Student: What is the target, and where does the binder sit?

Tutor: It is a Vibrio lipoprotein, possibly one domain of it. The binder, a nanobody, sits on a mostly helical surface with adjoining loops. All structures and binding effects here are inferred by computation, not observed.

Student: The target sequence is: MKKIATIAVLALTTLFAATTQAAKPEDMSNSALLECANASNARAAVPEHRAMFRHYLMAERGYTFSQLSSAETEFKAQGMDETKMEQFYKTECKEAGEYLYNIGY

The starting nanobody is: ELQLVESGGGLVQAGGSLTVSCAASGDTLTLYDVGWSRQAPGKERELVAEIFYNGDIIYADTVKGRFTISRDNAKNTLYLQMNSLKPEDTAMYYCAAYAVLRSRGGRGHWGQGTQVTVSG

Tutor: Numbering runs sequentially along each chain, without an antibody scheme. Each variant is compared with the baseline, the best design so far.

Student: Give a verdict on V100I: tighter, looser, or the same binding?

Tutor: About the same, as predicted, so V100 stays. Either side chain at this CDR3 position only grazes target S29 and S31, so the extra carbon probably has little to grip.

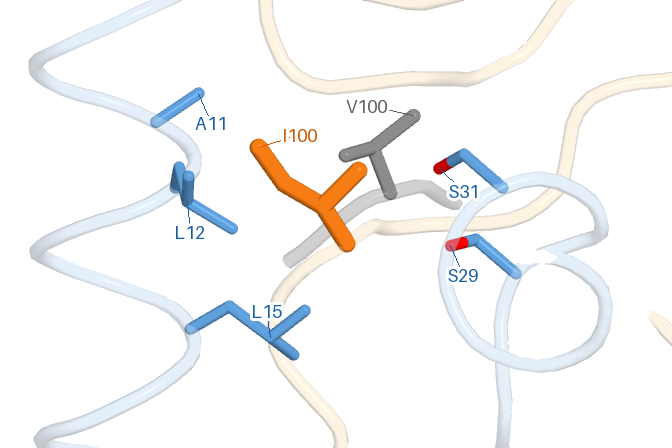
V100I near target S29 and S31, with the old side chain gray, the new orange and target residues blue. The close-ups each come from a single predicted structure, whose polar contacts are dashed; the text counts only contacts that most of the models share.

Student: Can E50V+R102L be regarded as beneficial?

Tutor: No, it is predicted to be very detrimental. In the baseline, CDR2's E50 hydrogen-bonds to target N30 and Y63, and CDR3's R102 to target T19 and the Q21 backbone. Hydrophobic side chains cannot make those bonds, but the variant has no reliable placement, and neither swap can be blamed alone.

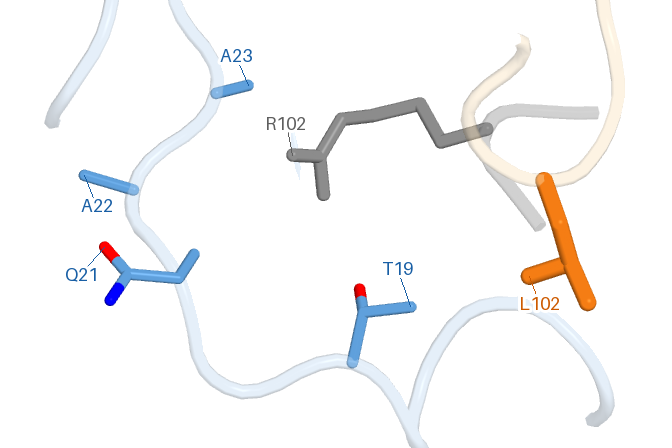
R102L beside target T19, Q21 and A23.

Student: Does D56Y weaken the interaction?

Tutor: No, the modelled interaction tightens, and this becomes the baseline. D56, in CDR2, puts a negative charge beside target E74. Tyrosine still rests against E74 but is neutral, which probably relieves repulsion.

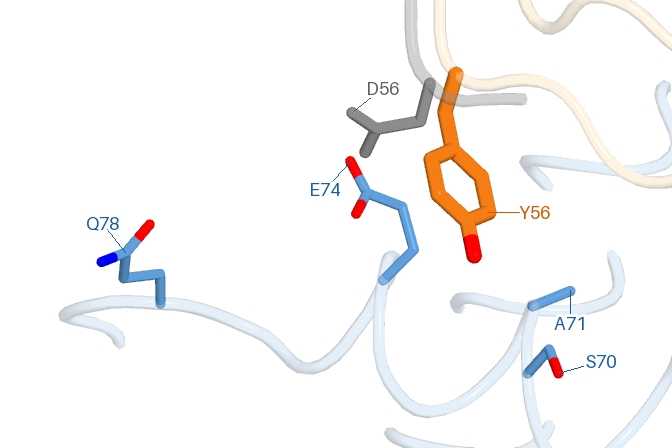
D56Y beside target A71, E74 and Q78.

Student: Pick a word for binding with E50P+Y56F: stronger or weaker?

Tutor: Far weaker in the prediction, with no trustworthy bound arrangement. Proline cannot replace E50's bonds to target N30 and Y63 and may distort the binder's strand, while phenylalanine removes a hydroxyl near target E74. Their effects cannot be separated.

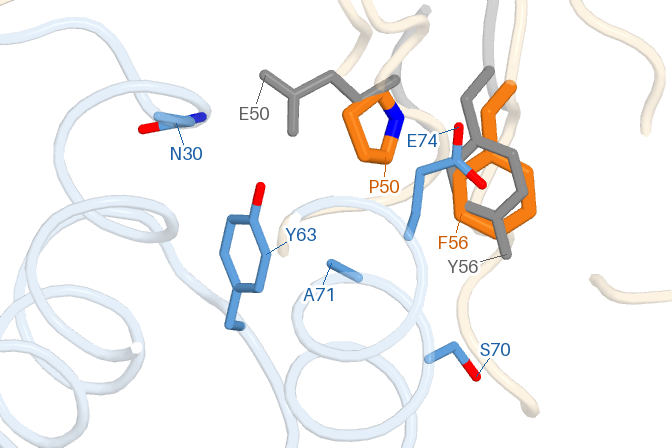
E50P+Y56F with target N30, Y63 and E74.

Student: I'm tempted to drop Y98F. Would I miss a better binder?

Tutor: No, it is expected to bind about the same. This CDR3 ring still leans on target S29 and R61, though it loses M28, so the hydroxyl seems to add little.

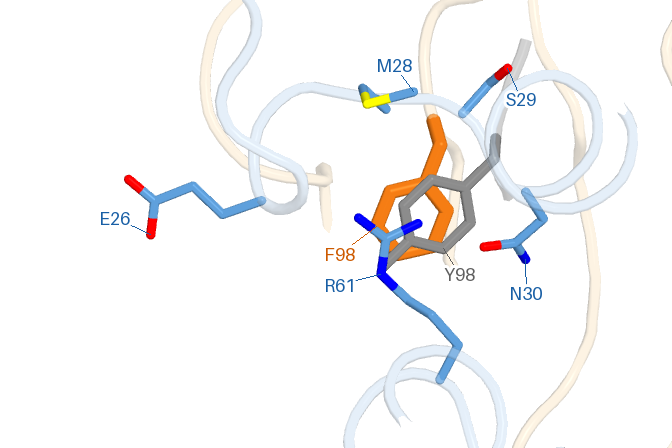
Y98F beside target M28, S29 and R61.

Student: What is the verdict on V34M+Y98R?

Tutor: Tighter, by prediction, and both swaps join the baseline. Position 34, in CDR1, makes no lasting target contact before or after. R98 still lies against target S29 and R61, and trades contact with M28 for a hydrogen bond to the E26 backbone. That bond may outweigh the like charge of R61, but this pair cannot assign credit.

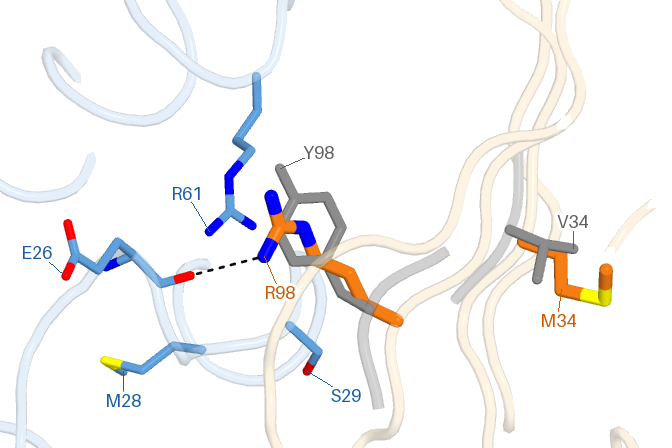
V34M+Y98R with target E26, S29 and R61.

Student: Is R102E beneficial for engaging the target?

Tutor: No, it is computed to be inconsequential, so R102 stays. Here the arginine touches target A23 and forms a salt bridge with E92. Glutamate gives up both, suggesting they contribute little, although new contacts elsewhere may compensate.

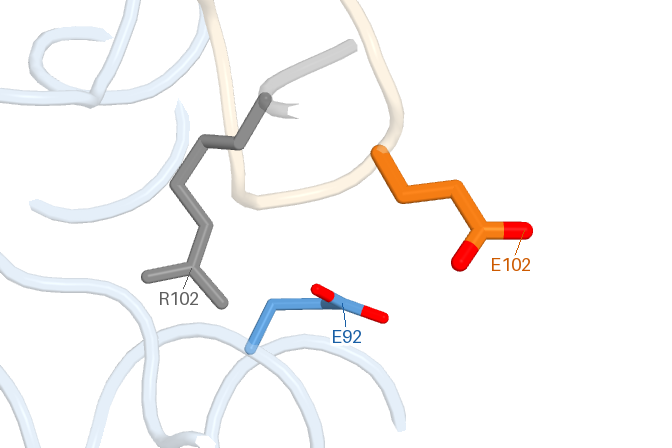
R102E with target E92.

Student: Does E50Q weaken the interaction?

Tutor: Yes, predicted binding weakens greatly. Glutamine keeps the hydrogen bonds to target N30 and Y63, so local contacts don't explain it. Elsewhere, binder L47 and D61 lose their bonds to target Q67 and S66, which may reflect a shifted fit.

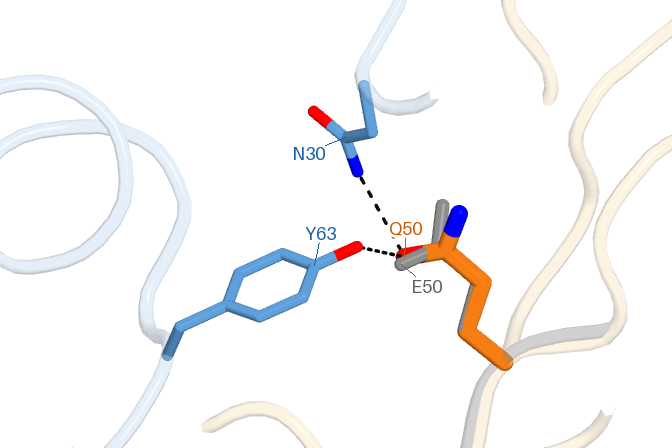
E50Q beside target N30 and Y63.

Student: Stronger or weaker with E50N?

Tutor: Much weaker, as modelled, and no convincing complex emerges. Asparagine may be unable to reproduce glutamate's bonding geometry with target N30 and Y63.

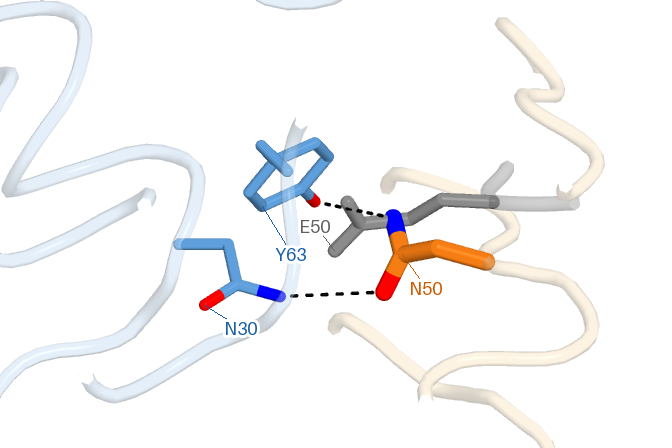
E50N with target N30 and Y63.

Student: Would skipping R98Q mean missing a better binder?

Tutor: No, drop it; predicted binding declines sharply. Glutamine bonds to the target backbone at D27 instead of E26 and loses contact with R61. Arginine's reach or charge may better suit this acidic stretch.

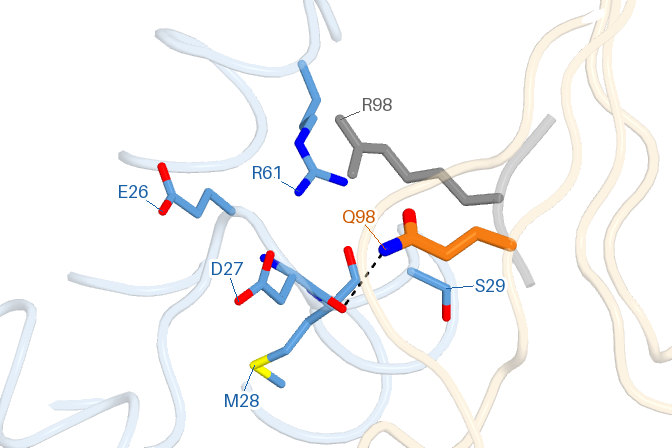
R98Q beside target E26, D27 and R61.

Student: Tighter, looser, or the same with R98F?

Tutor: Far looser, by prediction. The ring keeps contact with target S29 and R61 but cannot bond to the E26 backbone. Since binder M34 is still present, this suggests arginine matters in the earlier paired gain.

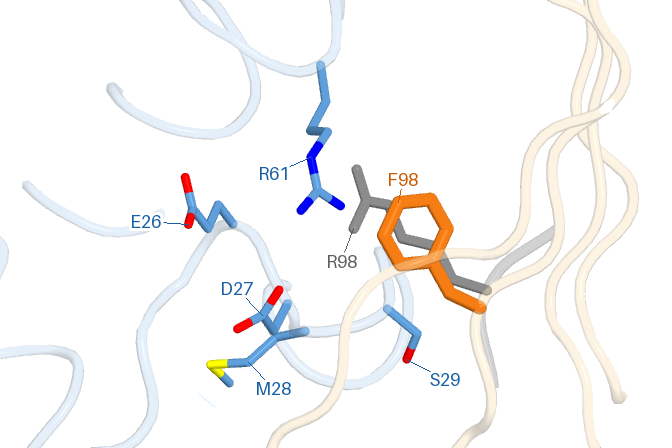
R98F beside target E26, S29 and R61.

Student: Can E50T be counted as beneficial?

Tutor: No, expected binding is about equal, so E50 stays. Threonine loses target N30 but bonds to and nestles against Y63, while binder F52 picks up both residues. Neither negative charge nor length seems essential, then. Binder L47 also loses its bond to target Q67 here, so that loss alone cannot explain E50Q.

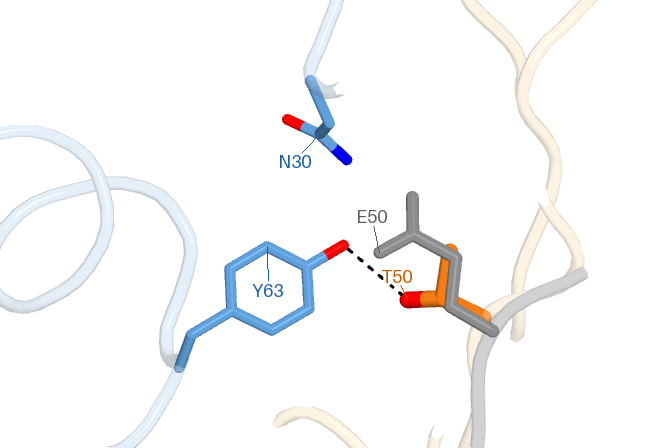
E50T beside target N30 and Y63.

Student: Does F52Q weaken the interaction?

Tutor: Yes, severely, in the prediction. F52, in CDR2, lies against target S31, L34, A71 and F75, a largely hydrophobic patch. Glutamine retains only S31 and adds a hydrogen bond to target Y63, apparently a poor exchange for covering that patch.

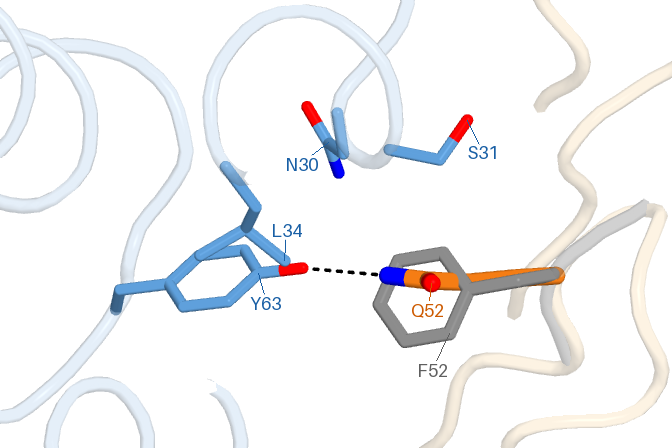
F52Q with target S31, L34 and Y63.

Student: Which word fits Y59L, stronger or weaker?

Tutor: Weaker, as computed. Either residue at this CDR2 position merely brushes target Q67, so direct contacts offer no explanation. The effect may be indirect, as neighboring binder contacts rearrange.

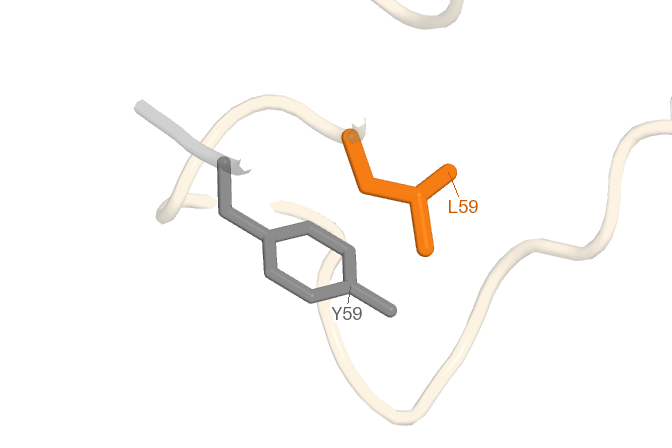
Y59L in close-up, with no target residue near enough to draw.

Student: If I drop D33Y+R102K, do I lose a better binder?

Tutor: No, predicted binding falls steeply, leaving no dependable pose. D33, in CDR1, hydrogen-bonds to target S31 and the backbone of N30 and S31, where a bulky ring may not fit. Lysine keeps the charge R102 offers target E92. The tolerance of R102E makes D33Y the likelier cause, though it is not isolated.

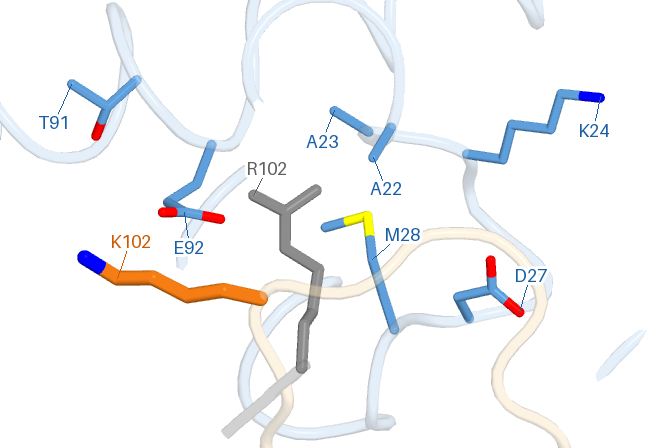
R102K with target A23, D27 and E92.

Student: Your verdict on Y56N?

Tutor: Tighter in the model, making this the baseline. Asparagine keeps tyrosine's contact with target E74 and the bond to its backbone, while losing F75. A small neutral side chain seems sufficient, though the contacts don't show why it does better.

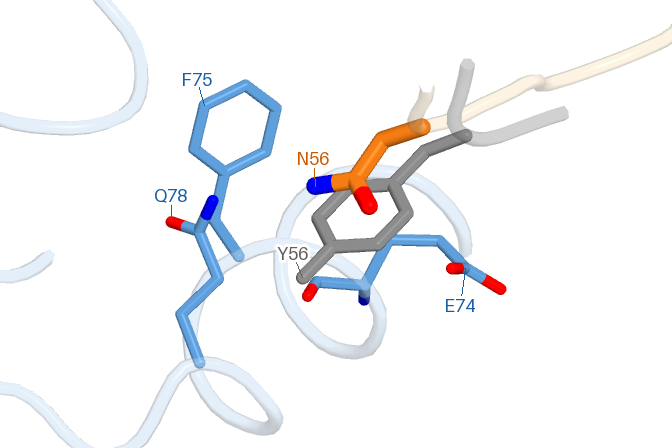
Y56N beside target E74, F75 and Q78.

Student: Is R104H+G106K beneficial?

Tutor: No, it is predicted to be detrimental. Both sit in CDR3. Before and after, position 104 has no stable target contact and 106 only skims target E26 and D27. The contacts leave this unexplained, although replacing glycine could restrict the loop.

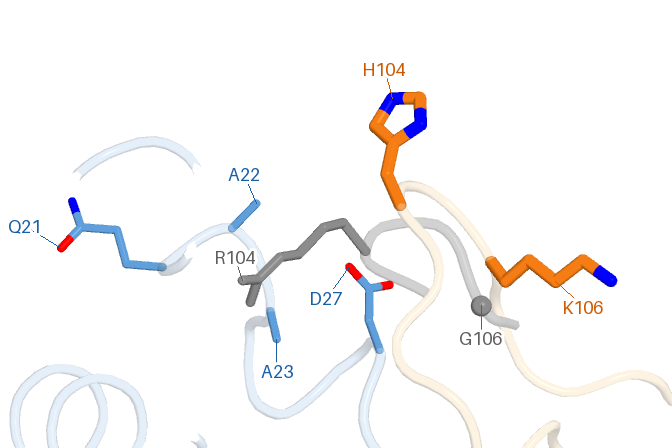
R104H+G106K with target Q21, A23 and D27.

Student: Does D33T weaken the interaction?

Tutor: Yes, the computed loss is large, and the binder's placement becomes uncertain. D33 bonds to target S29 and S31 and the backbone of N30 and S31. A carboxylate suits the exposed backbone NH groups at the start of a helix, and threonine probably cannot reproduce that network.

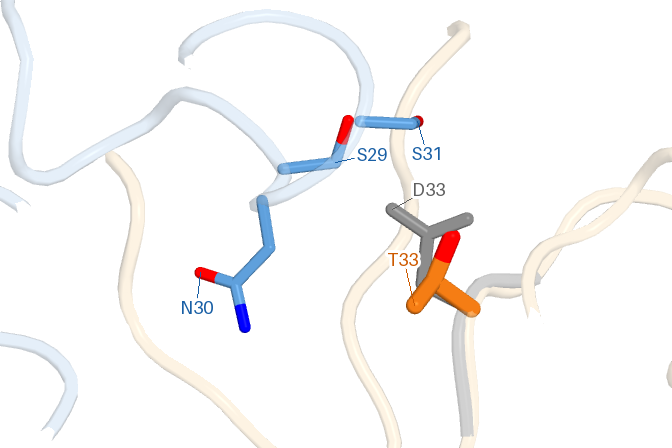
D33T with target S29, N30 and S31.

Student: And R98Q on the baseline carrying N56: stronger or weaker?

Tutor: Weaker by prediction, though less drastically than before. Glutamine now bonds to target R61 and the M28 backbone instead of the E26 backbone, and binder N56 loses its bond to target E74. The replacement bonds apparently fall short.

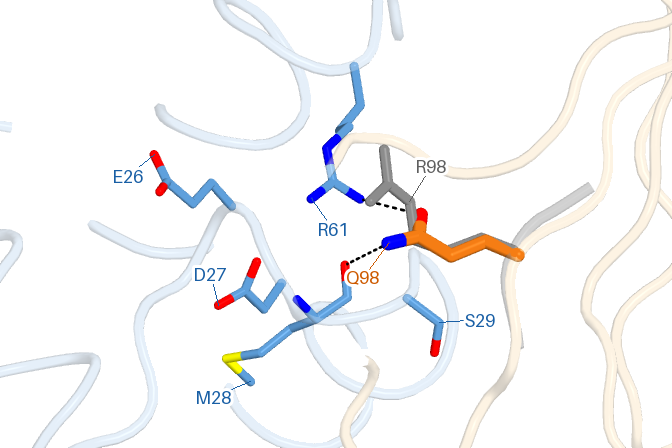
R98Q with target E26, M28 and R61.

Student: Which design is best overall?

Tutor: The one carrying V34M+D56N+Y98R, predicted to bind far better than the start, with a confidently modelled interface: ELQLVESGGGLVQAGGSLTVSCAASGDTLTLYDMGWSRQAPGKERELVAEIFYNGNIIYADTVKGRFTISRDNAKNTLYLQMNSLKPEDTAMYYCAARAVLRSRGGRGHWGQGTQVTVSG

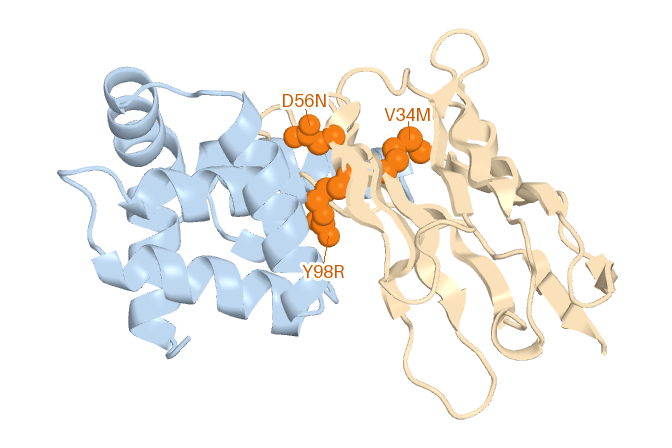
The final complex, with the target pale blue, the binder pale orange and the V34M+D56N+Y98R side chains as orange spheres.

Student: So what does this target want from a binder?

Tutor: The predictions favor aspartate at binder position 33 for target S29 to S31, and phenylalanine at 52 for the hydrophobic patch around target L34 and F75. At 50 they favor glutamate or threonine bonding to target Y63; at 56, a neutral residue beside target E74, preferably asparagine; and at 98, arginine reaching the target's E26 backbone. Binder positions 100 and 102 look more forgiving, and M34's own contribution is unknown.

They argue against an acid at 56, amides at 50, glutamine at 52, and replacing D33 or R98. Even residues with little target contact, such as binder Y59, can be costly to change.